A phenylalanine on a loop of the target, N(4)-acetylcytidine amidohydrolase from Gallibacterium, lies beneath the third heavy-chain loop of an antibody Fv. The site around it mixes aromatic rings with acidic and polar side chains.

The target sequence: MKEITFYQCFRENILNGSKTITIRDDSEKDFKIGSIIDVFTFEQHQWFAKIKILAVTPIQFSQLTEMHAQQENMTLTELKQVIRQIYPNVEQLFVIHYQLVSTDGVNER

The starting antibody: VH: QVQLQQSGPRLVRPSQTLSLTCAISGDSVLAMFQNWSWIRQSPSRGLEWLGRTLYTGELWNDYAVSVKSRITVNPDTSRNQFTLQLNSVTPEDTALYYCARKRGLKYYFDIWGQGTLVTVSS VL: QSALTQPASVSGSPGQSITISCTGTSSDIGRYNHDSWYQQHPDKAPKVLLYEVSKRPSGVSSRFSGSKSGNTASLTISGLQAEDQADYHCSSFASGNSWVFGGGTKLTVL

Here is the predicted structure of the unmutated complex.
Amino acid sequence: MKEITFYQCFRENILNGSKTITIRDDSEKDFKIGSIIDVFTFEQHQWFAKIKILAVTPIQFSQLTEMHAQQENMTLTELKQVIRQIYPNVEQLFVIHYQLVSTDGVNER
Amino acid sequence: QVQLQQSGPRLVRPSQTLSLTCAISGDSVLAMFQNWSWIRQSPSRGLEWLGRTLYTGELWNDYAVSVKSRITVNPDTSRNQFTLQLNSVTPEDTALYYCARKRGLKYYFDIWGQGTLVTVSS
Amino acid sequence: QSALTQPASVSGSPGQSITISCTGTSSDIGRYNHDSWYQQHPDKAPKVLLYEVSKRPSGVSSRFSGSKSGNTASLTISGLQAEDQADYHCSSFASGNSWVFGGGTKLTVL
């Protein structure tokens, strides 16, 4: 996999380092660890960053914790709600840990 | 089970506005992260994406360059539907019009309406 | 002219494999891994077969496989069956926040 998308509302938190994981279904589980991935907004497919994949770890929805919520920069209640809005019937998820590598420069300092 | 049911006129005169409606059952038009789209099909151009409405805490309306000056796609929460308005139609707008959903972070259309054949008669 | 080029028709006999090509540019097929393939029977809406080059949604037969090289995506159908007779459409995300489709390929099963 060579690219990933996020909704615009998550862009700022990715760029400032407060969101360091993303949680996806099995269609996005096959990122190669150590690979450099292009990052786009979902709504308009605007490139805004490169990230390095650090780990991909399976998790059940019922196993989500406050630590996952912190790494997503939200409360656990908000995290579960967002995941159900994106994946309404999915129990098997994957936590993708990443590191910001480069940005589009608009808000990066 | 999510289903899309289309309605609208089958004949529109040149220079008029084509208006189509796609009613949603089993989901909400303003459900977050759901892409509600219009796609048309003609013998000369095949399938052609026209535009979408998407709610993510704010509304995103995006349109294909070829129709951007003439098109509007709007959600209607009171009737749980979304609409297509295409202004100033010509015979080249004659096509089979589909509404379709793209869900979450997926880059394909997983649910389609039944299609509405619209003829623009000169 | 559609933005993506597909052969107008292709044919094969039951049990054979066939491949349908979809050629675009460095601004669509060659840039993104957001190509998809749709099957369309007469008087029916399109149905997704493949997305992101080679991924199959749940319920799609493994006889359908996909690949991409440069600006050309390919759909391969192995073990052709009579029910595979249909139109096949490729699509891709394109620069400028748009979606483009091929002109479609009519598959005849002989």
């Amino acid at each position: 996999m060579k690219e990933i998308t996020f909704y615009q509302c998550f862009r700022e938190n990715i760029l400032n380092g407060s969101k360091t994981i993303t949680i996806r279904d099995d269609s996005e589980k096959d990122f190669k660890i150590g690979s450099i991935i292009d990052v786009f907004t979902f709504e308009q497919h605007q490139w805004f960053a490169k990230i390095k994949i650090l780990a991909v770890t399976p998790i059940q929805f019922s196993q989500l914790t406050e630590m996952h919520a912190q790494q997503e920069n939200m409360t656990l209640t908000e995290l579960k709600q967002v995941i159900r809005q994106i994946y309404p019937n999915v129990e098997q998820l994957f936590v993708i840990h990443y590191q910001l590598v480069s940005t589009d420069g608009v808000n990066e300092r | 089970q999510v289903q899309l049911q289309q309605s609208g006129p089958r004949l529109v005169r040149p220079s008029q506005t084509l208006s189509l409606t796609c009613a949603i059952s089993g989901d909400s038009v303003l459900a977050m992260f759901q892409n509600w789209s219009w796609i048309r099909q003609s013998p000369s151009r095949g399938l052609e994406w026209l535009g979408r409405t998407l709610y993510t805490g704010e509304l995103w309306n995006d349109y294909a360059v070829s129709v951007k000056s003439r098109i509007t796609v709007n959600p209607d929460t009171s009737r749980n539907q979304f609409t297509l308005q295409l202004n100033s139609v010509t015979p080249e707008d004659t096509a089979l019009y589909y509404c379709a959903r793209k869900r979450g972070l997926k880059y394909y259309f997983d649910i389609w309406g039944q299609g509405t054949l619209v003829t623009v008669s000169s | 002219q559609s933005a993506l080029t597909q052969p107008a028709s292709v044919s094969g006999s039951p049990g054979q494999s066939i491949t349908i090509s979809c050629t675009g540019t460095s601004s669509d097929i060659g840039r993104y891994n957001h190509d998809s393939w749709y099957q369309q029977h007469p008087d029916k809406a399109p149905k997704v077969l493949l997305y992101e080059v080679s991924k199959r949604p749940s319920g799609v037969s493994s006889r359908f496989s996909g690949s991409k090289s440069g600006n050309t995506a390919s759909l391969t159908i192995s073990g052709l069956q009579a029910e595979d007779q249909a139109d096949y459409h490729c699509s891709s995300f394109a620069s400028g926040n748009s979606w483009v489709f091929g002109g479609g390929t009519k598959l005849t099963v002989l």

Every complex described here is modelled, so structures and binding outcomes alike are predictions rather than measurements. Antibody residues are marked HC (heavy chain) or LC (light chain) and numbered sequentially along each chain. Unmarked residues, such as that phenylalanine, Phe42, belong to the target. Each mutant is compared with the template, meaning the best design so far.

Would the antibody hold the target more firmly with HC p.Tyr107Leu? No, far less firmly, according to the prediction. In the template, HC Tyr107 of CDR-H3 rests against target Phe42. The mutant yields no reliable bound arrangement, so its contacts cannot be read, but leucine may be a poor substitute for a broad ring facing another ring.

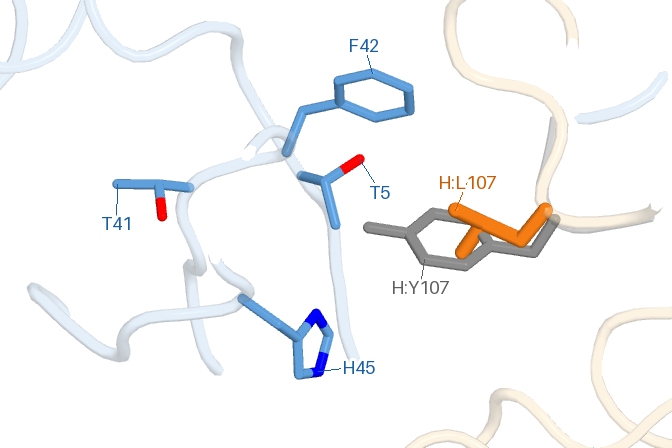
HC p.Tyr107Leu, with the old side chain in gray, the new in orange, and target Thr5, Thr41, Phe42 and His45 in blue. These views use one predicted model apiece and draw its polar contacts as dashes; some don't hold up in repeat predictions, and the text doesn't count them.

Does the antibody bind better with LC p.His34Tyr? Yes, it is predicted to bind better. LC His34, in CDR-L1, only grazes target Glu3, whereas tyrosine lies against it and forms a hydrogen bond. The longer side chain probably brings a donor within reach of the acid. This mutant becomes the template.

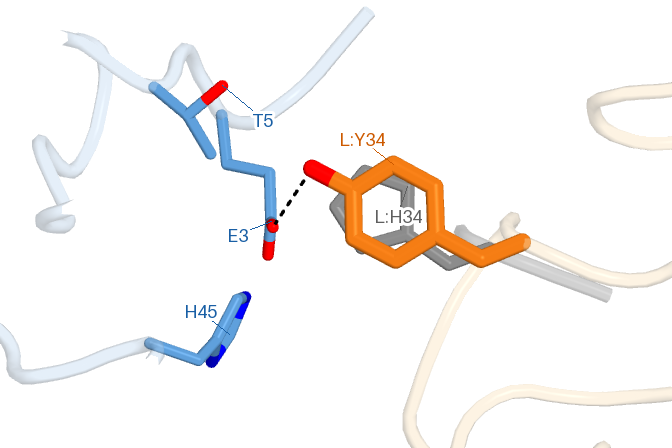
LC p.His34Tyr beside target Glu3, Thr5 and His45.

Is binding weaker or stronger with HC p.Thr56Ser + LC p.Asp35Val? Stronger in the model, and both substitutions are kept. In CDR-H2, serine retains threonine's hydrogen bond to target Glu43 and its contact with Tyr7, while giving up the packing against Glu43. LC position 35 has no lasting target contact before or after. The contacts do not explain the gain, and neither substitution can be credited alone.

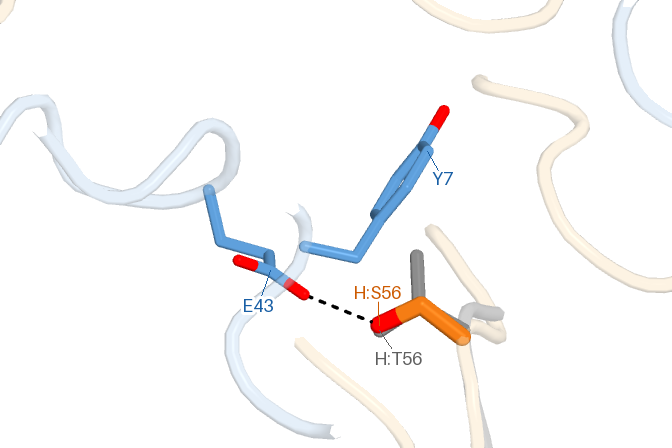
HC p.Thr56Ser with target Tyr7 and Glu43.

Would HC p.Lys102Gln give a firmer hold? No, the computed hold is about as firm as before, and the template stays. Lysine and glutamine both merely brush target Phe42, suggesting that this CDR-H3 charge matters little. Elsewhere, HC Leu105 gains a backbone hydrogen bond to Tyr7 but loses Ile86, and LC Lys55 stops leaning on Ser27.

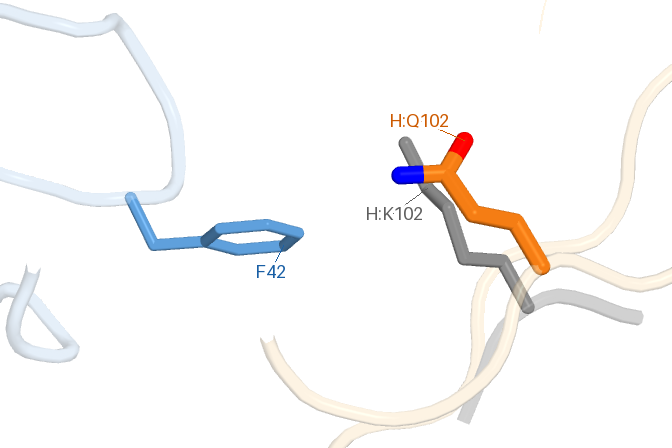
HC p.Lys102Gln next to target Phe42.

Does HC p.Lys106Thr make the antibody bind better? No, predicted binding is far worse. HC Lys106, in CDR-H3, forms a salt bridge with target Asp25 and a hydrogen bond with Ser27. Threonine makes neither and just skims Phe42, while LC Tyr34 loses its hold on Glu3. A short, neutral side chain seems unable to serve this acidic patch.

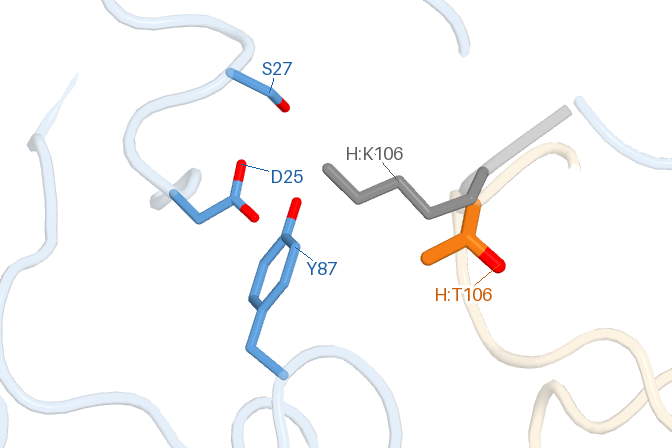
HC p.Lys106Thr with target Asp25, Ser27 and Tyr87.

Weaker or stronger: the antibody with HC p.Tyr107Asp? Far weaker, by prediction. Aspartate gives up the tyrosine's contact with target Phe42 and finds no steady partner. The hydrogen bonds from HC Asp62 to Gln44 and from HC Lys106 to Ser27 also disappear. Together with the leucine result, this suggests that the position needs an aromatic ring.

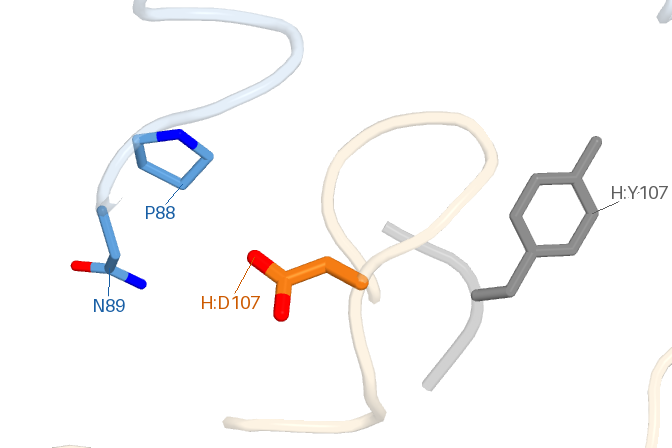
HC p.Tyr107Asp, with the old antibody laid onto the new pose and target Pro88 and Asn89 drawn.

Would the antibody grip more firmly if it carried HC p.Gly104Phe? No, the modelled grip is far looser. The CDR-H3 glycine hydrogen-bonds to target Tyr7 through its backbone. Phenylalanine instead presses against Phe6, Tyr7, Phe42 and Ile86, but HC Met32 and HC Gln34 lose Gln85, and HC Leu105 loses Ile86. The bulky ring probably wins its contacts by displacing its neighbours.

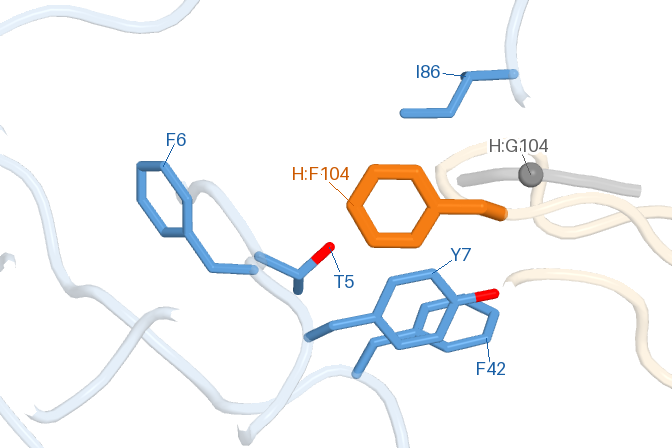
HC p.Gly104Phe among target Thr5, Phe6, Tyr7, Phe42 and Ile86.

Is the target bound better with HC p.Leu54His? No, far worse in the prediction. Both side chains sit against target Tyr7 and Glu43 from CDR-H2, and the mutant even gains hydrogen bonds elsewhere, although LC Tyr51 parts from Ser27. The contacts do not account for so large a drop. Possibly the polar histidine tolerates burial less well than leucine.

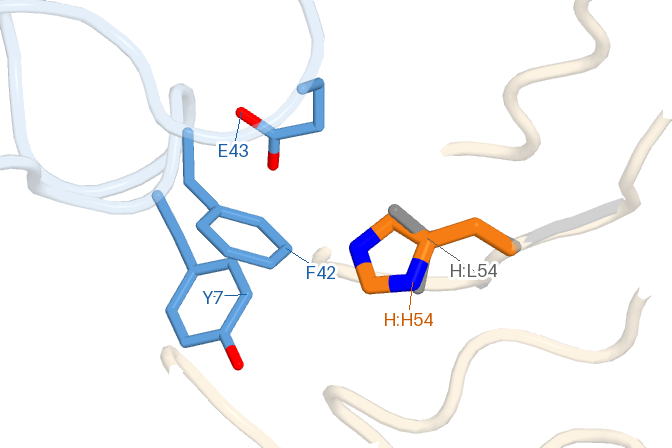
HC p.Leu54His near target Tyr7, Phe42 and Glu43.

Does HC p.Lys106Tyr + LC p.Tyr32Gly weaken or strengthen binding? It is expected to weaken it greatly. The new HC tyrosine hydrogen-bonds to target Asp25 and lies against Asp25 and Tyr87, but the salt bridge and the bond to Ser27 are gone. In CDR-L1, glycine abandons His45, which LC Arg31 takes up. Either the lost charge or the lost ring could be responsible, or both.

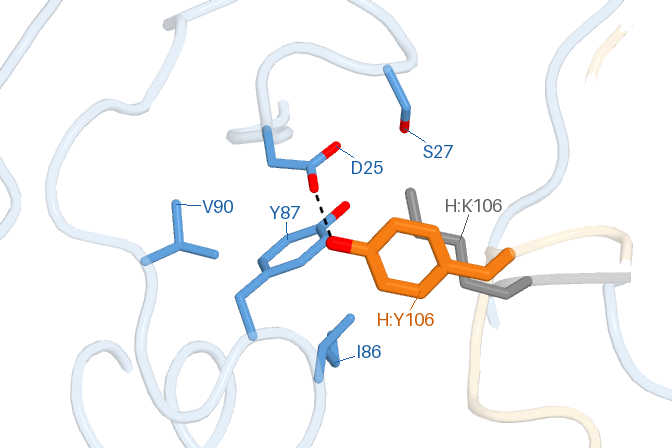
HC p.Lys106Tyr with target Asp25, Ser27, Ile86, Tyr87 and Val90.

Would the hold be firmer with LC p.Tyr32Trp? No, it is computed to be less firm. Tyrosine rests on target His45, and tryptophan keeps that contact while extending to Glu3 and Phe40. HC Tyr107 and LC Tyr34 also gain contacts with His45. Nothing here explains the decline, a reminder that touching more of the target need not improve a design.

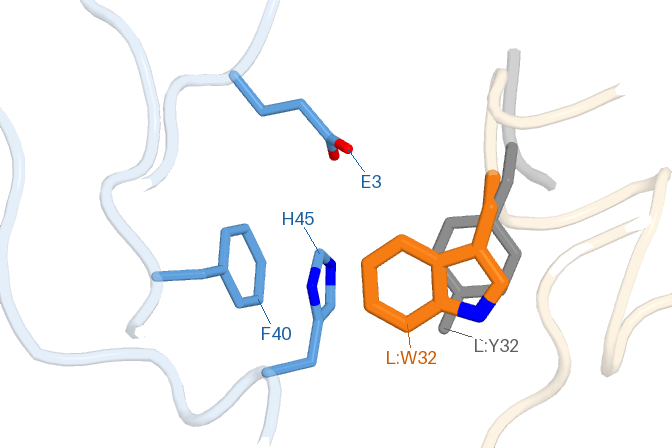
LC p.Tyr32Trp beside target Glu3, Phe40 and His45.

Does the antibody bind better with HC p.Met32Thr? No, it is predicted to bind worse. The CDR-H1 methionine lies along Gln85 on a target helix, which threonine hardly reaches, and neighbouring HC Phe33 loses Phe10. Methionine's length and flexibility probably help it span the gap.

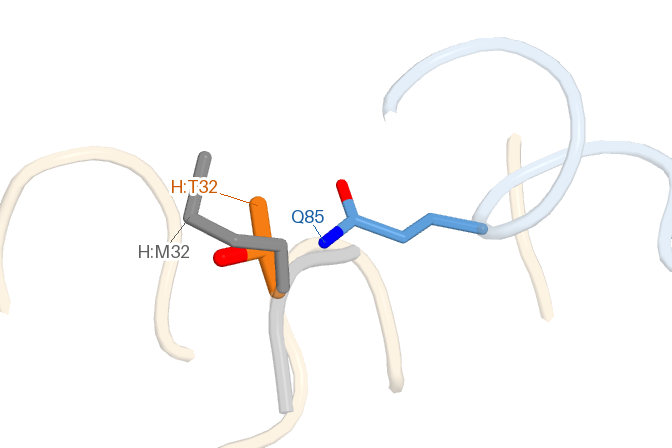
HC p.Met32Thr next to target Gln85.

Weaker or stronger: binding with HC p.Arg52Glu? Far weaker in the model. The CDR-H2 arginine donates a hydrogen bond to the backbone of target Glu43, whereas glutamate makes no stable contact. The bonds from HC Asp62 to Gln44 and from HC Gly104 to Tyr7 go too. Glutamate cannot replace the donor and may also be repelled by Glu43.

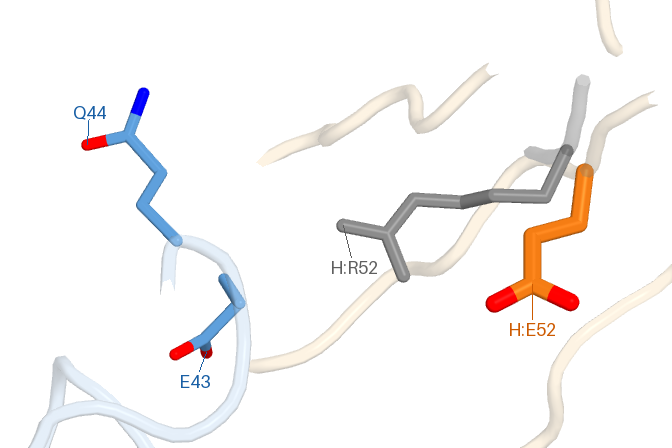
HC p.Arg52Glu with target Glu43 and Gln44.

Would the antibody hold on more firmly with HC p.Gly104Pro? Yes, more firmly by prediction, and this mutant becomes the template. Proline nestles against target Ile86. It lacks glycine's backbone hydrogen bond to Tyr7, but HC Leu105 now supplies one. HC Lys106 gains a salt bridge with Glu28, while HC Arg103 eases off Pro88. Unlike phenylalanine, the compact proline may steady the loop without crowding it.

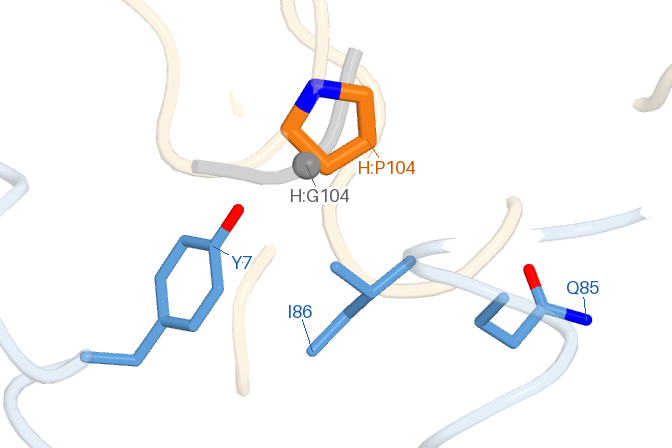
HC p.Gly104Pro among target Tyr7, Gln85 and Ile86.

Is binding better with HC p.Lys102Gln + HC p.Arg103Pro? Yes, computed binding is better, and both substitutions enter the template. HC position 102 still only brushes target Phe42, and proline sheds arginine's glancing contacts. The gains lie elsewhere: HC Leu54 now meets Phe42, and HC Tyr107 hydrogen-bonds to that residue's backbone, although HC Lys106 loses its bridge to Asp25 and LC Tyr51 leaves Ser27. Glutamine alone makes little difference on an earlier template, which hints that proline reshapes the loop, but the pair may act together.

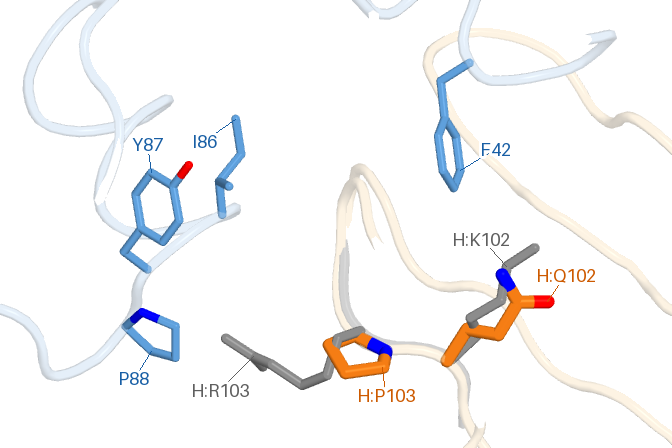
HC p.Lys102Gln + HC p.Arg103Pro with target Phe42, Ile86, Tyr87 and Pro88.

This template is the best design overall. Its interface is modelled with confidence, and it is predicted to bind far better than the starting antibody. It carries HC p.Thr56Ser + HC p.Lys102Gln + HC p.Arg103Pro + HC p.Gly104Pro + LC p.His34Tyr + LC p.Asp35Val.

Its sequence: VH: QVQLQQSGPRLVRPSQTLSLTCAISGDSVLAMFQNWSWIRQSPSRGLEWLGRTLYSGELWNDYAVSVKSRITVNPDTSRNQFTLQLNSVTPEDTALYYCARQPPLKYYFDIWGQGTLVTVSS VL: QSALTQPASVSGSPGQSITISCTGTSSDIGRYNYVSWYQQHPDKAPKVLLYEVSKRPSGVSSRFSGSKSGNTASLTISGLQAEDQADYHCSSFASGNSWVFGGGTKLTVL

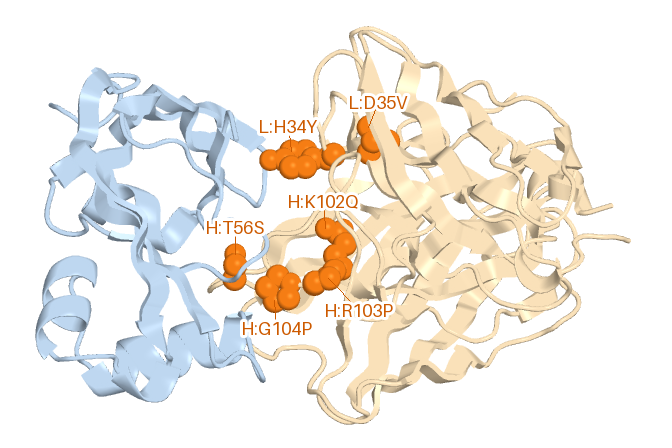
The whole final complex, with the target pale blue, the antibody pale orange, and side chains that differ from the start as orange spheres.

For this target, the predictions favor a hydrophobic centre covering Tyr7, Phe42 and Ile86, built from an aromatic ring at HC 107, leucines at HC 54 and HC 105, and a compact proline at HC 104. HC Phe33 and the long HC Met32 extend that cover to Gln85, while HC Trp60 lies over Gln8, Glu43 and Gln44.

Around the centre, they favor donors and positive charges that reach the acidic patches: arginine at HC 52 for the Glu43 backbone, lysine at HC 106 for Ser27 and a nearby acid, and tyrosine at LC 34 for Glu3. LC Tyr32 and LC Phe93 supply rings for His45. The changes to avoid are acids at HC 52 or HC 107, losing the ring at HC 107 or the charge at HC 106, histidine at HC 54, a short side chain at HC 32, and oversized rings at HC 104 or LC 32, even when they add contacts.